Target, a DUF4286 domain-containing protein from Sporocytophaga: MIIYNLTLVSLPEIQTKVLSEIKSNYIPALQKNKHGLNHKVMKVLSGEGNESTFALQVSFESQDNYISFIDTYEYILIEEIQKKFPNQVMPFATLLEEL

Starting binder, a 117-residue nanobody: EVQLVESGGGLVQPGGSLRLSCAASGGTSSSSITGWFRQAPGKEREFVAAINGDTGSTAYADSVKGRFTISADNSKNTAYLQMNSLKPEDTAVYYCAKPGKKGTFDWGQGTLVTVSS

Here is the predicted structure of the unmutated complex.
């Protein structure tokens, strides 16, 4: 299982709105466009400073499905996040394999 | 309150390279997260790259992937943006940012990068 893990670093004052967008817009759009088998959102509890961080995880059956997502949709997802939260979110993408 | 100072901007020919620095000072609370944003003339400020100095995780906008490299030196509280294969489209004022205490990121004053023949 290949996991695209998108960490969204933002600020406490907007955390409720960021979470709402993940649940109401980003996850449904991934599902509608058939990207990923499972979609999870989690709050990152570790870290210092005045930040509020969420992890959006998208699982894929194969590396080919992941590569297709990266090539065709990932940049759209990132652009929509930056458009909605201009200068308020730093996105970090990590590729994970479930062992 | 963290003070952020960018440096390293300048005029460079297409295909050239520059290295920007973002030095953080002041304040007792600092996030290990540093981001770079840029604003071209007449455009909105856009995300370029970010690093988590504690984990080494990095992020890049698609337009700079493969050409720019972000790094951090925690002992100097400094993040670096190595910009290679520069294009005229990279012309912008570059700002560094860290999560701040007042509901926004803390921002530097910016450093101008001009890519022109």
């Amino acid at each position: 299982m290949i996991i695209y893990n998108l960490t969204l670093v933002s600020l406490p004052e907007i955390q409720t709105k960021v979470l709402s967008e993940i649940k109401s817009n980003y996850i449904p759009a991934l599902q509608k466009n058939k990207h990923g088998l499972n979609h999870k959102v989690m709050k990152v509890l570790s870290g210092e400073g005045n930040e509020s961080t969420f992890a959006l995880q998208v699982s894929f059956e194969s590396q080919d499905n992941y590569i297709s997502f990266i090539d065709t949709y990932e940049y759209i997802l990132i652009e929509e996040i930056q458009k909605k939260f201009p200068n308020q979110v730093m996105p970090f993408a990590t590729l994970l394999e479930e062992l | 309150e963290v003070q952020l100072v960018e440096s390293g901007g300048g005029l460079v020919q297409p295909g050239g390279s520059l290295r920007l620095s973002c030095a953080a000072s002041g304040g007792t609370s600092s996030s290990s997260i540093t981001g770079w944003f840029r604003q071209a003339p007449g455009k909105e400020r856009e995300f370029v790259a970010a690093i988590n100095g504690d984990t080494g995780s990095t992020a890049y906008a698609d337009s700079v992937k493969g050409r720019f490299t972000i790094s951090a030196d925690n002992s100097k509280n400094t993040a670096y943006l190595q910009m290679n294969s520069l294009k005229p489209e990279d012309t912008a004022v570059y700002y560094c940012a860290k999560p701040g205490k007042k509901g926004t990121f803390d921002w530097g004053q910016g450093t101008l990068v001009t890519v022109s023949s």

The site centered on target strand residues Val9 and Val89 to Phe92, flanked by loops bearing Leu11, Asn50, Glu51 and Asn87. The nanobody met it with all three complementarity-determining regions (CDRs) and with framework residues, including Phe37, Arg45 and Phe47. Numbering is sequential along each chain and follows no antibody scheme.

All structures, and all gains, losses and neutral effects, were computational estimates rather than measurements. Each mutant was compared with the baseline, the best design up to that point, and all replacements were in the binder.

## Mutant 1

Asparagine 52 to serine, glycine 100 to leucine and phenylalanine 105 to glycine: probable large impairment of predicted binding. No reliable complex emerged. In CDR3, Phe105 had packed against target Leu11 and Asn87 to Met90, so removing its ring plausibly emptied a central contact.

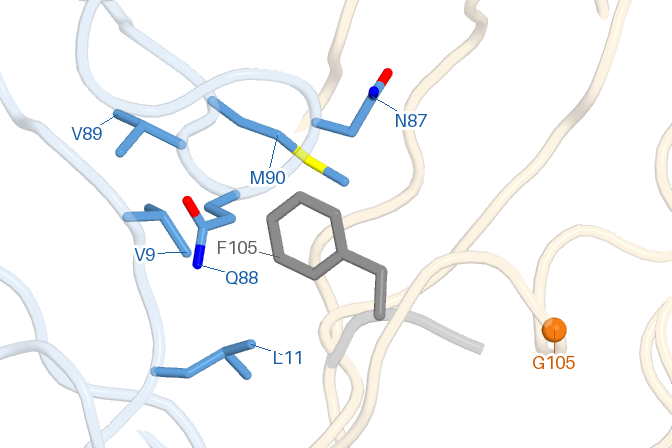
Phenylalanine 105 to glycine, overlaid on the baseline pose near target Leu11 and Met90, with the old side chain gray, the new orange and target residues blue. In every panel, a dashed line is a polar contact in that particular model; some don't hold up in repeat predictions, and the text doesn't count them.

## Mutant 2

In simulations, the mutant with threonine 34 to alanine, threonine 58 to isoleucine and glycine 100 to proline was predicted to bind less favorably than the baseline. Its placement was uncertain. The backbone of binder Gly100 had hydrogen-bonded to target Asn50, and proline may have restricted that stretch of CDR3.

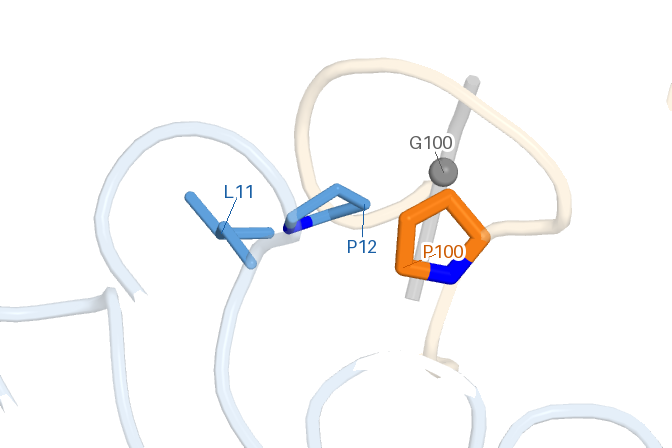
Glycine 100 to proline, with target Leu11 and Pro12.

## Mutant 3

Serine 32 to tyrosine, asparagine 52 to leucine and lysine 101 to glutamate were judged neutral for predicted binding, and were not kept. Binder Leu52 packed against target Phe92, which asparagine had only grazed, while Tyr32 and Glu101 made no lasting contact. New hydrogen bonds to target Asn87 and Ala93 were perhaps offset by the loss of the one to Asn50.

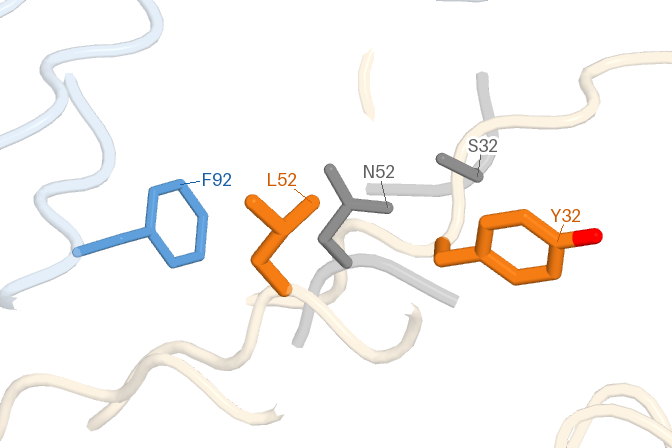
Asparagine 52 to leucine and serine 32 to tyrosine, with target Phe92.

## Mutant 4

Once isoleucine 51 to lysine, glycine 100 to glutamine and glycine 103 to asparagine were introduced, the binder was predicted to bind far more loosely. It had no dependable pose. Binder Ile51 in CDR2 and Gly103 in CDR3 had made only marginal contacts, suggesting that loop shape had suffered.

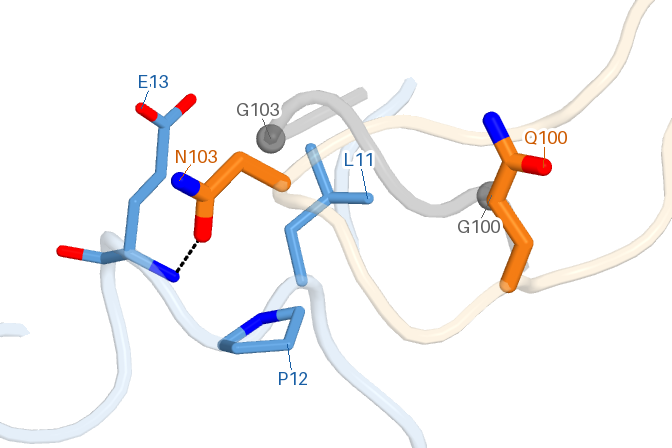
Glycine 103 to asparagine and glycine 100 to glutamine, with target Leu11, Pro12 and Glu13.

## Mutant 5

With isoleucine 51 to phenylalanine and alanine 59 to isoleucine, modelled association seemed to deteriorate sharply. No convincing arrangement was found. Binder Ala59 had rested on target Phe92, and two larger side chains may have crowded CDR2.

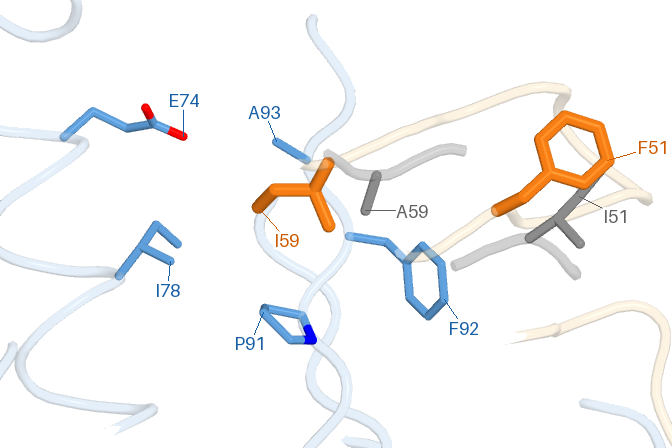
Alanine 59 to isoleucine and isoleucine 51 to phenylalanine, with target Pro91, Phe92 and Ala93.

## Mutant 6

Threonine 58 to arginine, lysine 102 to glycine and phenylalanine 105 to tryptophan: probable improvement in predicted binding. This mutant became the baseline. The larger ring of binder Trp105 kept the phenylalanine's contacts and reached target Ser10. Binder Gly102 formed a backbone hydrogen bond to target Glu51, whereas lysine had merely brushed Glu13. Arg58 touched the target only lightly.

Binder Ile33 and Pro99 also gained packing on target Met90, although the hydrogen bond to Asn50 was lost. Fuller hydrophobic coverage and a more pliable CDR3 may both have helped.

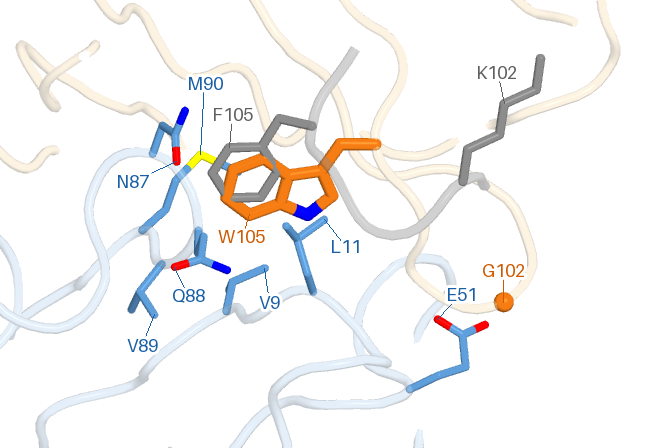
Phenylalanine 105 to tryptophan and lysine 102 to glycine, with target Leu11, Glu51 and Met90.

## Mutant 7

The mutant with proline 99 to glycine, glycine 100 to valine and glycine 102 to leucine was computed to bind much less favorably than the baseline. It could not be placed reliably. Binder Pro99 had packed on target Gly49 and Met90, and redistributing rigidity and bulk along CDR3 probably disturbed that fit.

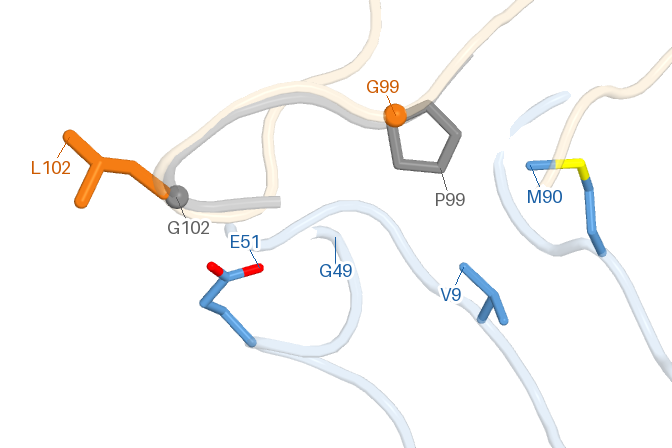
Glycine 102 to leucine and proline 99 to glycine, overlaid on the baseline pose near target Gly49, Glu51 and Met90.

## Mutant 8

Isoleucine 33 to leucine, glycine 53 to serine and threonine 55 to isoleucine amounted to a heavy loss in predicted binding. The pose was unresolved. In CDR1, Ile33 had covered target Val9, Met90 and Phe92, while the other two positions had no persistent contact. The contacts did not explain so large a decline.

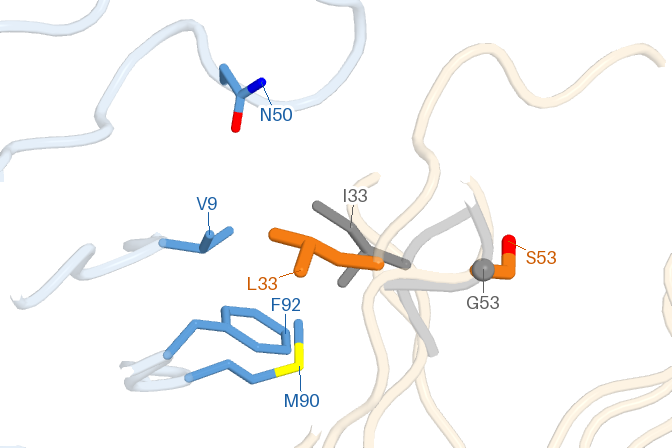
Isoleucine 33 to leucine and glycine 53 to serine, overlaid on the baseline pose near target Val9, Met90 and Phe92.

## Mutant 9

After proline 99 to tryptophan, glycine 100 to asparagine and glycine 103 to asparagine, the binder was expected to bind much more weakly. No credible complex formed. The backbone of binder Gly103 had hydrogen-bonded to target Glu51, and added bulk may have kept CDR3 from approaching that loop.

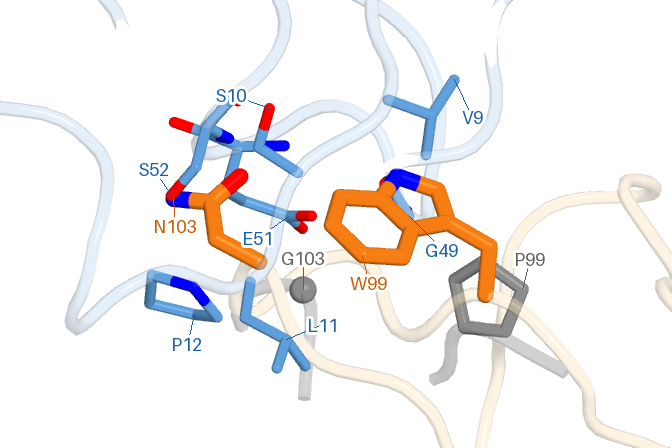
Glycine 103 to asparagine and proline 99 to tryptophan, overlaid on the baseline pose near target Val9, Gly49 and Glu51.

## Mutant 10

With serine 57 to isoleucine, proline 99 to alanine and tryptophan 105 to lysine, computed association appeared to worsen greatly. Its geometry was uncertain. A flexible, charged lysine was probably a poor substitute for the ring covering target Leu11, Val89 and Met90, though its effect was not isolated.

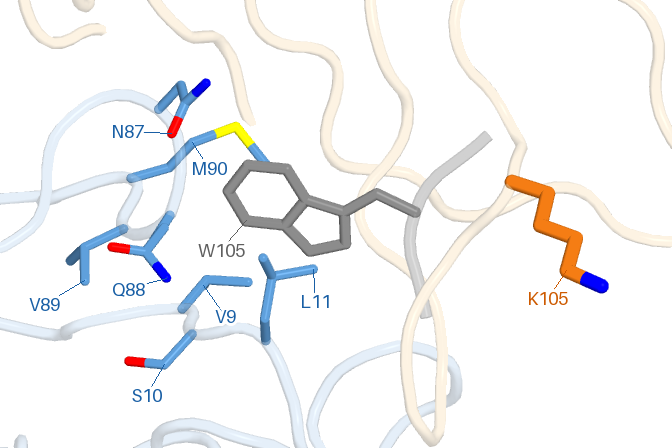
Tryptophan 105 to lysine, overlaid on the baseline pose near target Leu11, Val89 and Met90.

## Mutant 11

Isoleucine 33 to leucine, asparagine 52 to aspartate and threonine 104 to lysine: likely improvement in predicted binding. All three were carried forward. Binder Leu33 kept target Val9 and Phe92 but released Met90, Asp52 packed on Phe92 as asparagine had, and Lys104 gave up threonine's packing on Pro12.

The new contacts arose around CDR2. Binder Ser57 hydrogen-bonded to target Thr94, Arg58 paired backbone to backbone with Ala93, and Ala59 packed on Pro91. Better seating along this strand may have outweighed losses such as the bond from binder Gly103 to target Glu51. Leu33, also present in mutant 8, was evidently acceptable in this combination.

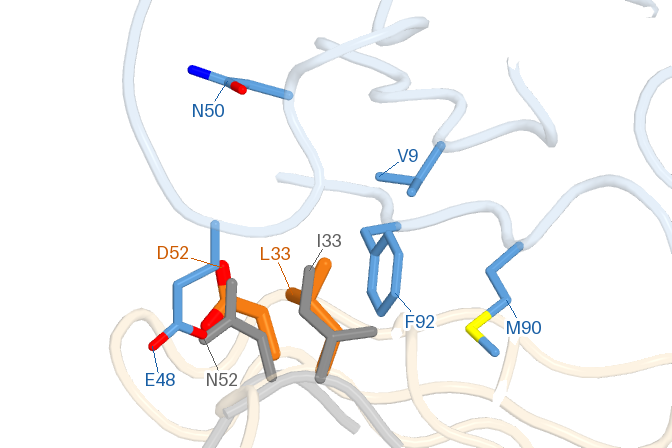
Isoleucine 33 to leucine and asparagine 52 to aspartate, with target Val9, Met90 and Phe92.

## Mutant 12

Simulations predicted that the mutant with serine 31 to glutamate, proline 99 to valine and glycine 103 to arginine would bind far less favorably than the baseline. No pose was trustworthy. Binder Ser31 had by then been hydrogen-bonded to target Glu48, which a glutamate could repel, and the other replacements may again have distorted CDR3.

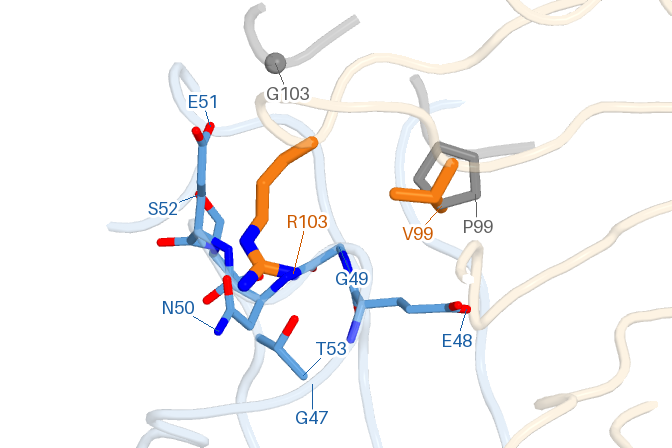
Glycine 103 to arginine and proline 99 to valine, overlaid on the baseline pose near target Gly47 to Thr53.

## Mutant 13

Leucine 33 to tyrosine, serine 57 to threonine and alanine 59 to valine were judged a major setback for predicted binding. Binder Tyr33 added a hydrogen bond to target Asn50, and Val59 added packing on Phe92. However, the binder shifted and lost its bonds to target Ala93 and Thr94. The larger side chains may have pushed CDR2 out of alignment with the strand.

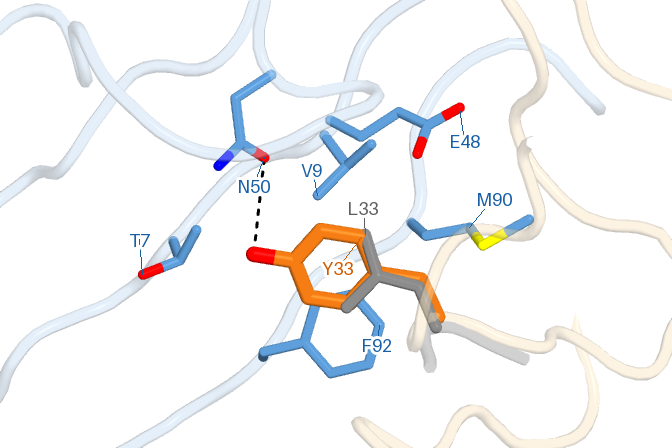
Leucine 33 to tyrosine, with target Val9, Asn50 and Phe92.

## Mutant 14

Once leucine 33 to phenylalanine, glycine 35 to proline and isoleucine 51 to proline were in place, predicted binding was far looser. No dependable complex was obtained. Binder positions 35 and 51 had only skimmed target Met90 and Phe92, but proline lacks a backbone hydrogen-bond donor and could have disrupted the nanobody's own strands.

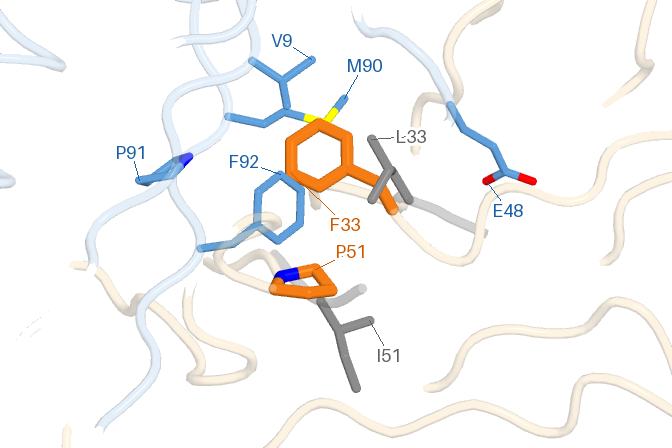
Leucine 33 to phenylalanine and isoleucine 51 to proline, overlaid on the baseline pose near target Val9, Met90 and Phe92.

## Mutant 15

With aspartate 52 to histidine, arginine 58 to threonine and tryptophan 105 to phenylalanine, modelled association seemed to decline steeply. The binder had no reliable placement. The replaced residues had engaged target Phe92, Ala93 and the patch around Met90, respectively, so several anchors may have been disturbed together.

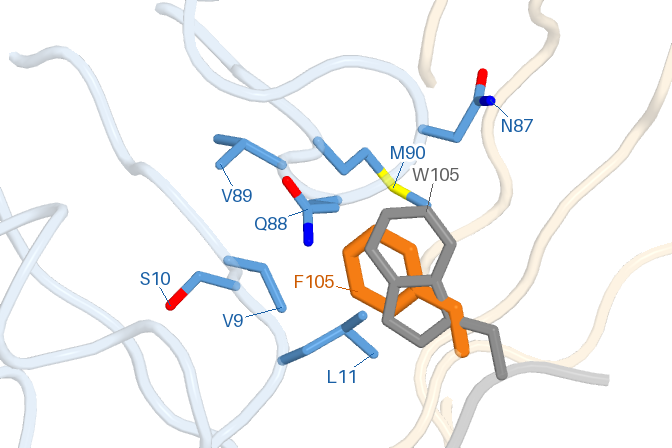
Tryptophan 105 to phenylalanine, with target Leu11 and Asn87 to Met90.

## Mutant 16

Serine 31 to asparagine and threonine 34 to leucine: probable improvement in computed binding. The pair entered the baseline. Binder Asn31 hydrogen-bonded to the backbone of target Glu48, the residue serine had engaged, and Ser30 gained its own bond to Glu48. Leu34, like threonine, only grazed target Met90 and Phe92.

Binder Gly100 now paired with the backbone of target Gly49, and Pro99 took over packing on Val9 from Leu33. A firmer hold on the acidic loop plausibly explained the gain.

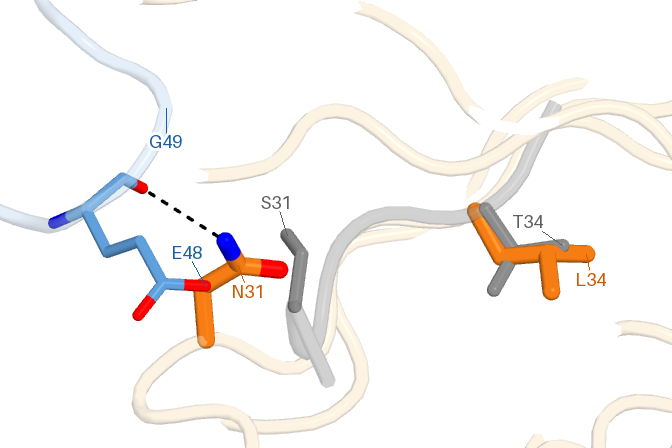
Serine 31 to asparagine and threonine 34 to leucine, with target Glu48 and Gly49.

## Mutant 17

In simulations, the mutant with arginine 58 to threonine and tryptophan 105 to phenylalanine was predicted to bind far less favorably than the baseline. Both restored starting residues kept the same target partners, and only the bond between binder Gly100 and target Gly49 disappeared. The smaller ring may have supported CDR3 less well, but the contacts explained little of the decline.

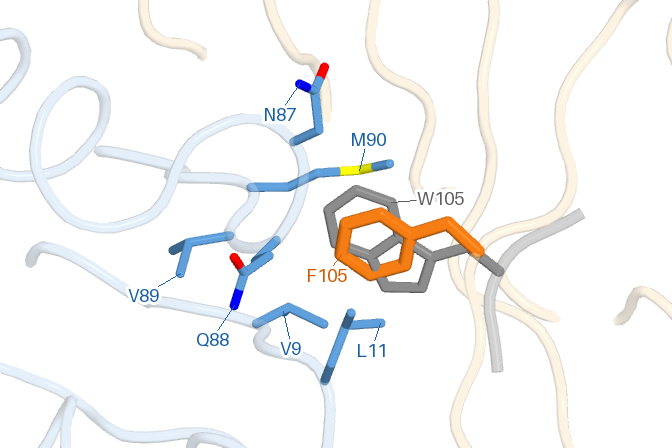
Tryptophan 105 to phenylalanine, with target Leu11, Val89 and Met90.

## Mutant 18

Serine 30 to arginine, glycine 35 to alanine and arginine 58 to histidine were rated a severe loss for predicted binding. No convincing pose remained. Arginine could in principle pair with target Glu48, but may have been too long to replace serine's hydrogen bond. A methyl group at binder position 35 might also have caused crowding near target Met90.

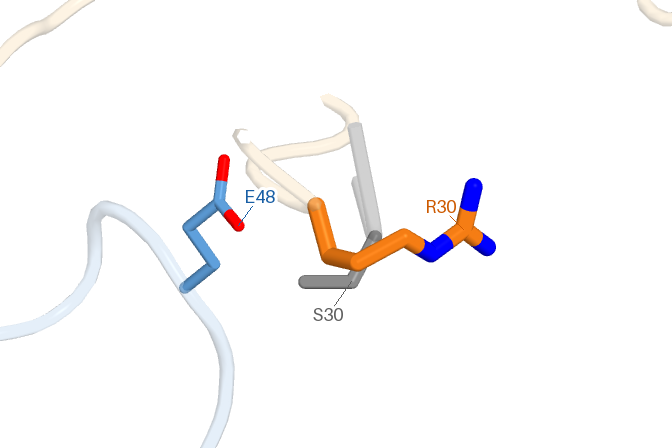
Serine 30 to arginine, overlaid on the baseline pose near target Glu48.

## Final design and target preferences

Mutant 16, which incorporated mutants 6 and 11, was best overall. It had a confidently modelled interface and far better predicted binding than the starting nanobody.

Final sequence: EVQLVESGGGLVQPGGSLRLSCAASGGTSSNSLLGWFRQAPGKEREFVAAIDGDTGSRAYADSVKGRFTISADNSKNTAYLQMNSLKPEDTAVYYCAKPGKGGKWDWGQGTLVTVSS

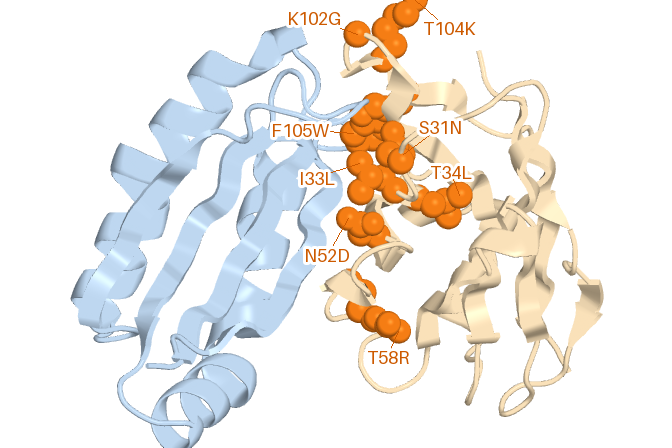
The final complex, with the target pale blue, the binder pale orange and side chains differing from the start as orange spheres.

The predictions favored hydrophobic coverage of the target's strands: binder Trp105 over Leu11 and Asn87 to Met90, Pro99 on Val9 and Met90, and Leu33 on Phe92. They favored small side chains at binder positions 57 and 59, with hydrogen bonds to target Ala93 and Thr94, and retention of Arg58, although its interface bond used only its backbone. The target's Glu48 to Glu51 loop suited short, neutral polar residues at binder positions 30 and 31, and glycine backbones at 100 and 102. In the framework, binder Phe37 and Phe47 packed on target Met90 and Pro91, Arg45 hydrogen-bonded to Asn87, and Lys65 formed a salt bridge with Glu74.

The predictions disfavored mutants that replaced binder Gly35, Ile51, Pro99, Gly100 or Gly103, enlarged Ala59, put an aromatic ring at position 33, or removed Trp105. Because every mutant carried several replacements, these preferences described combinations rather than isolated effects.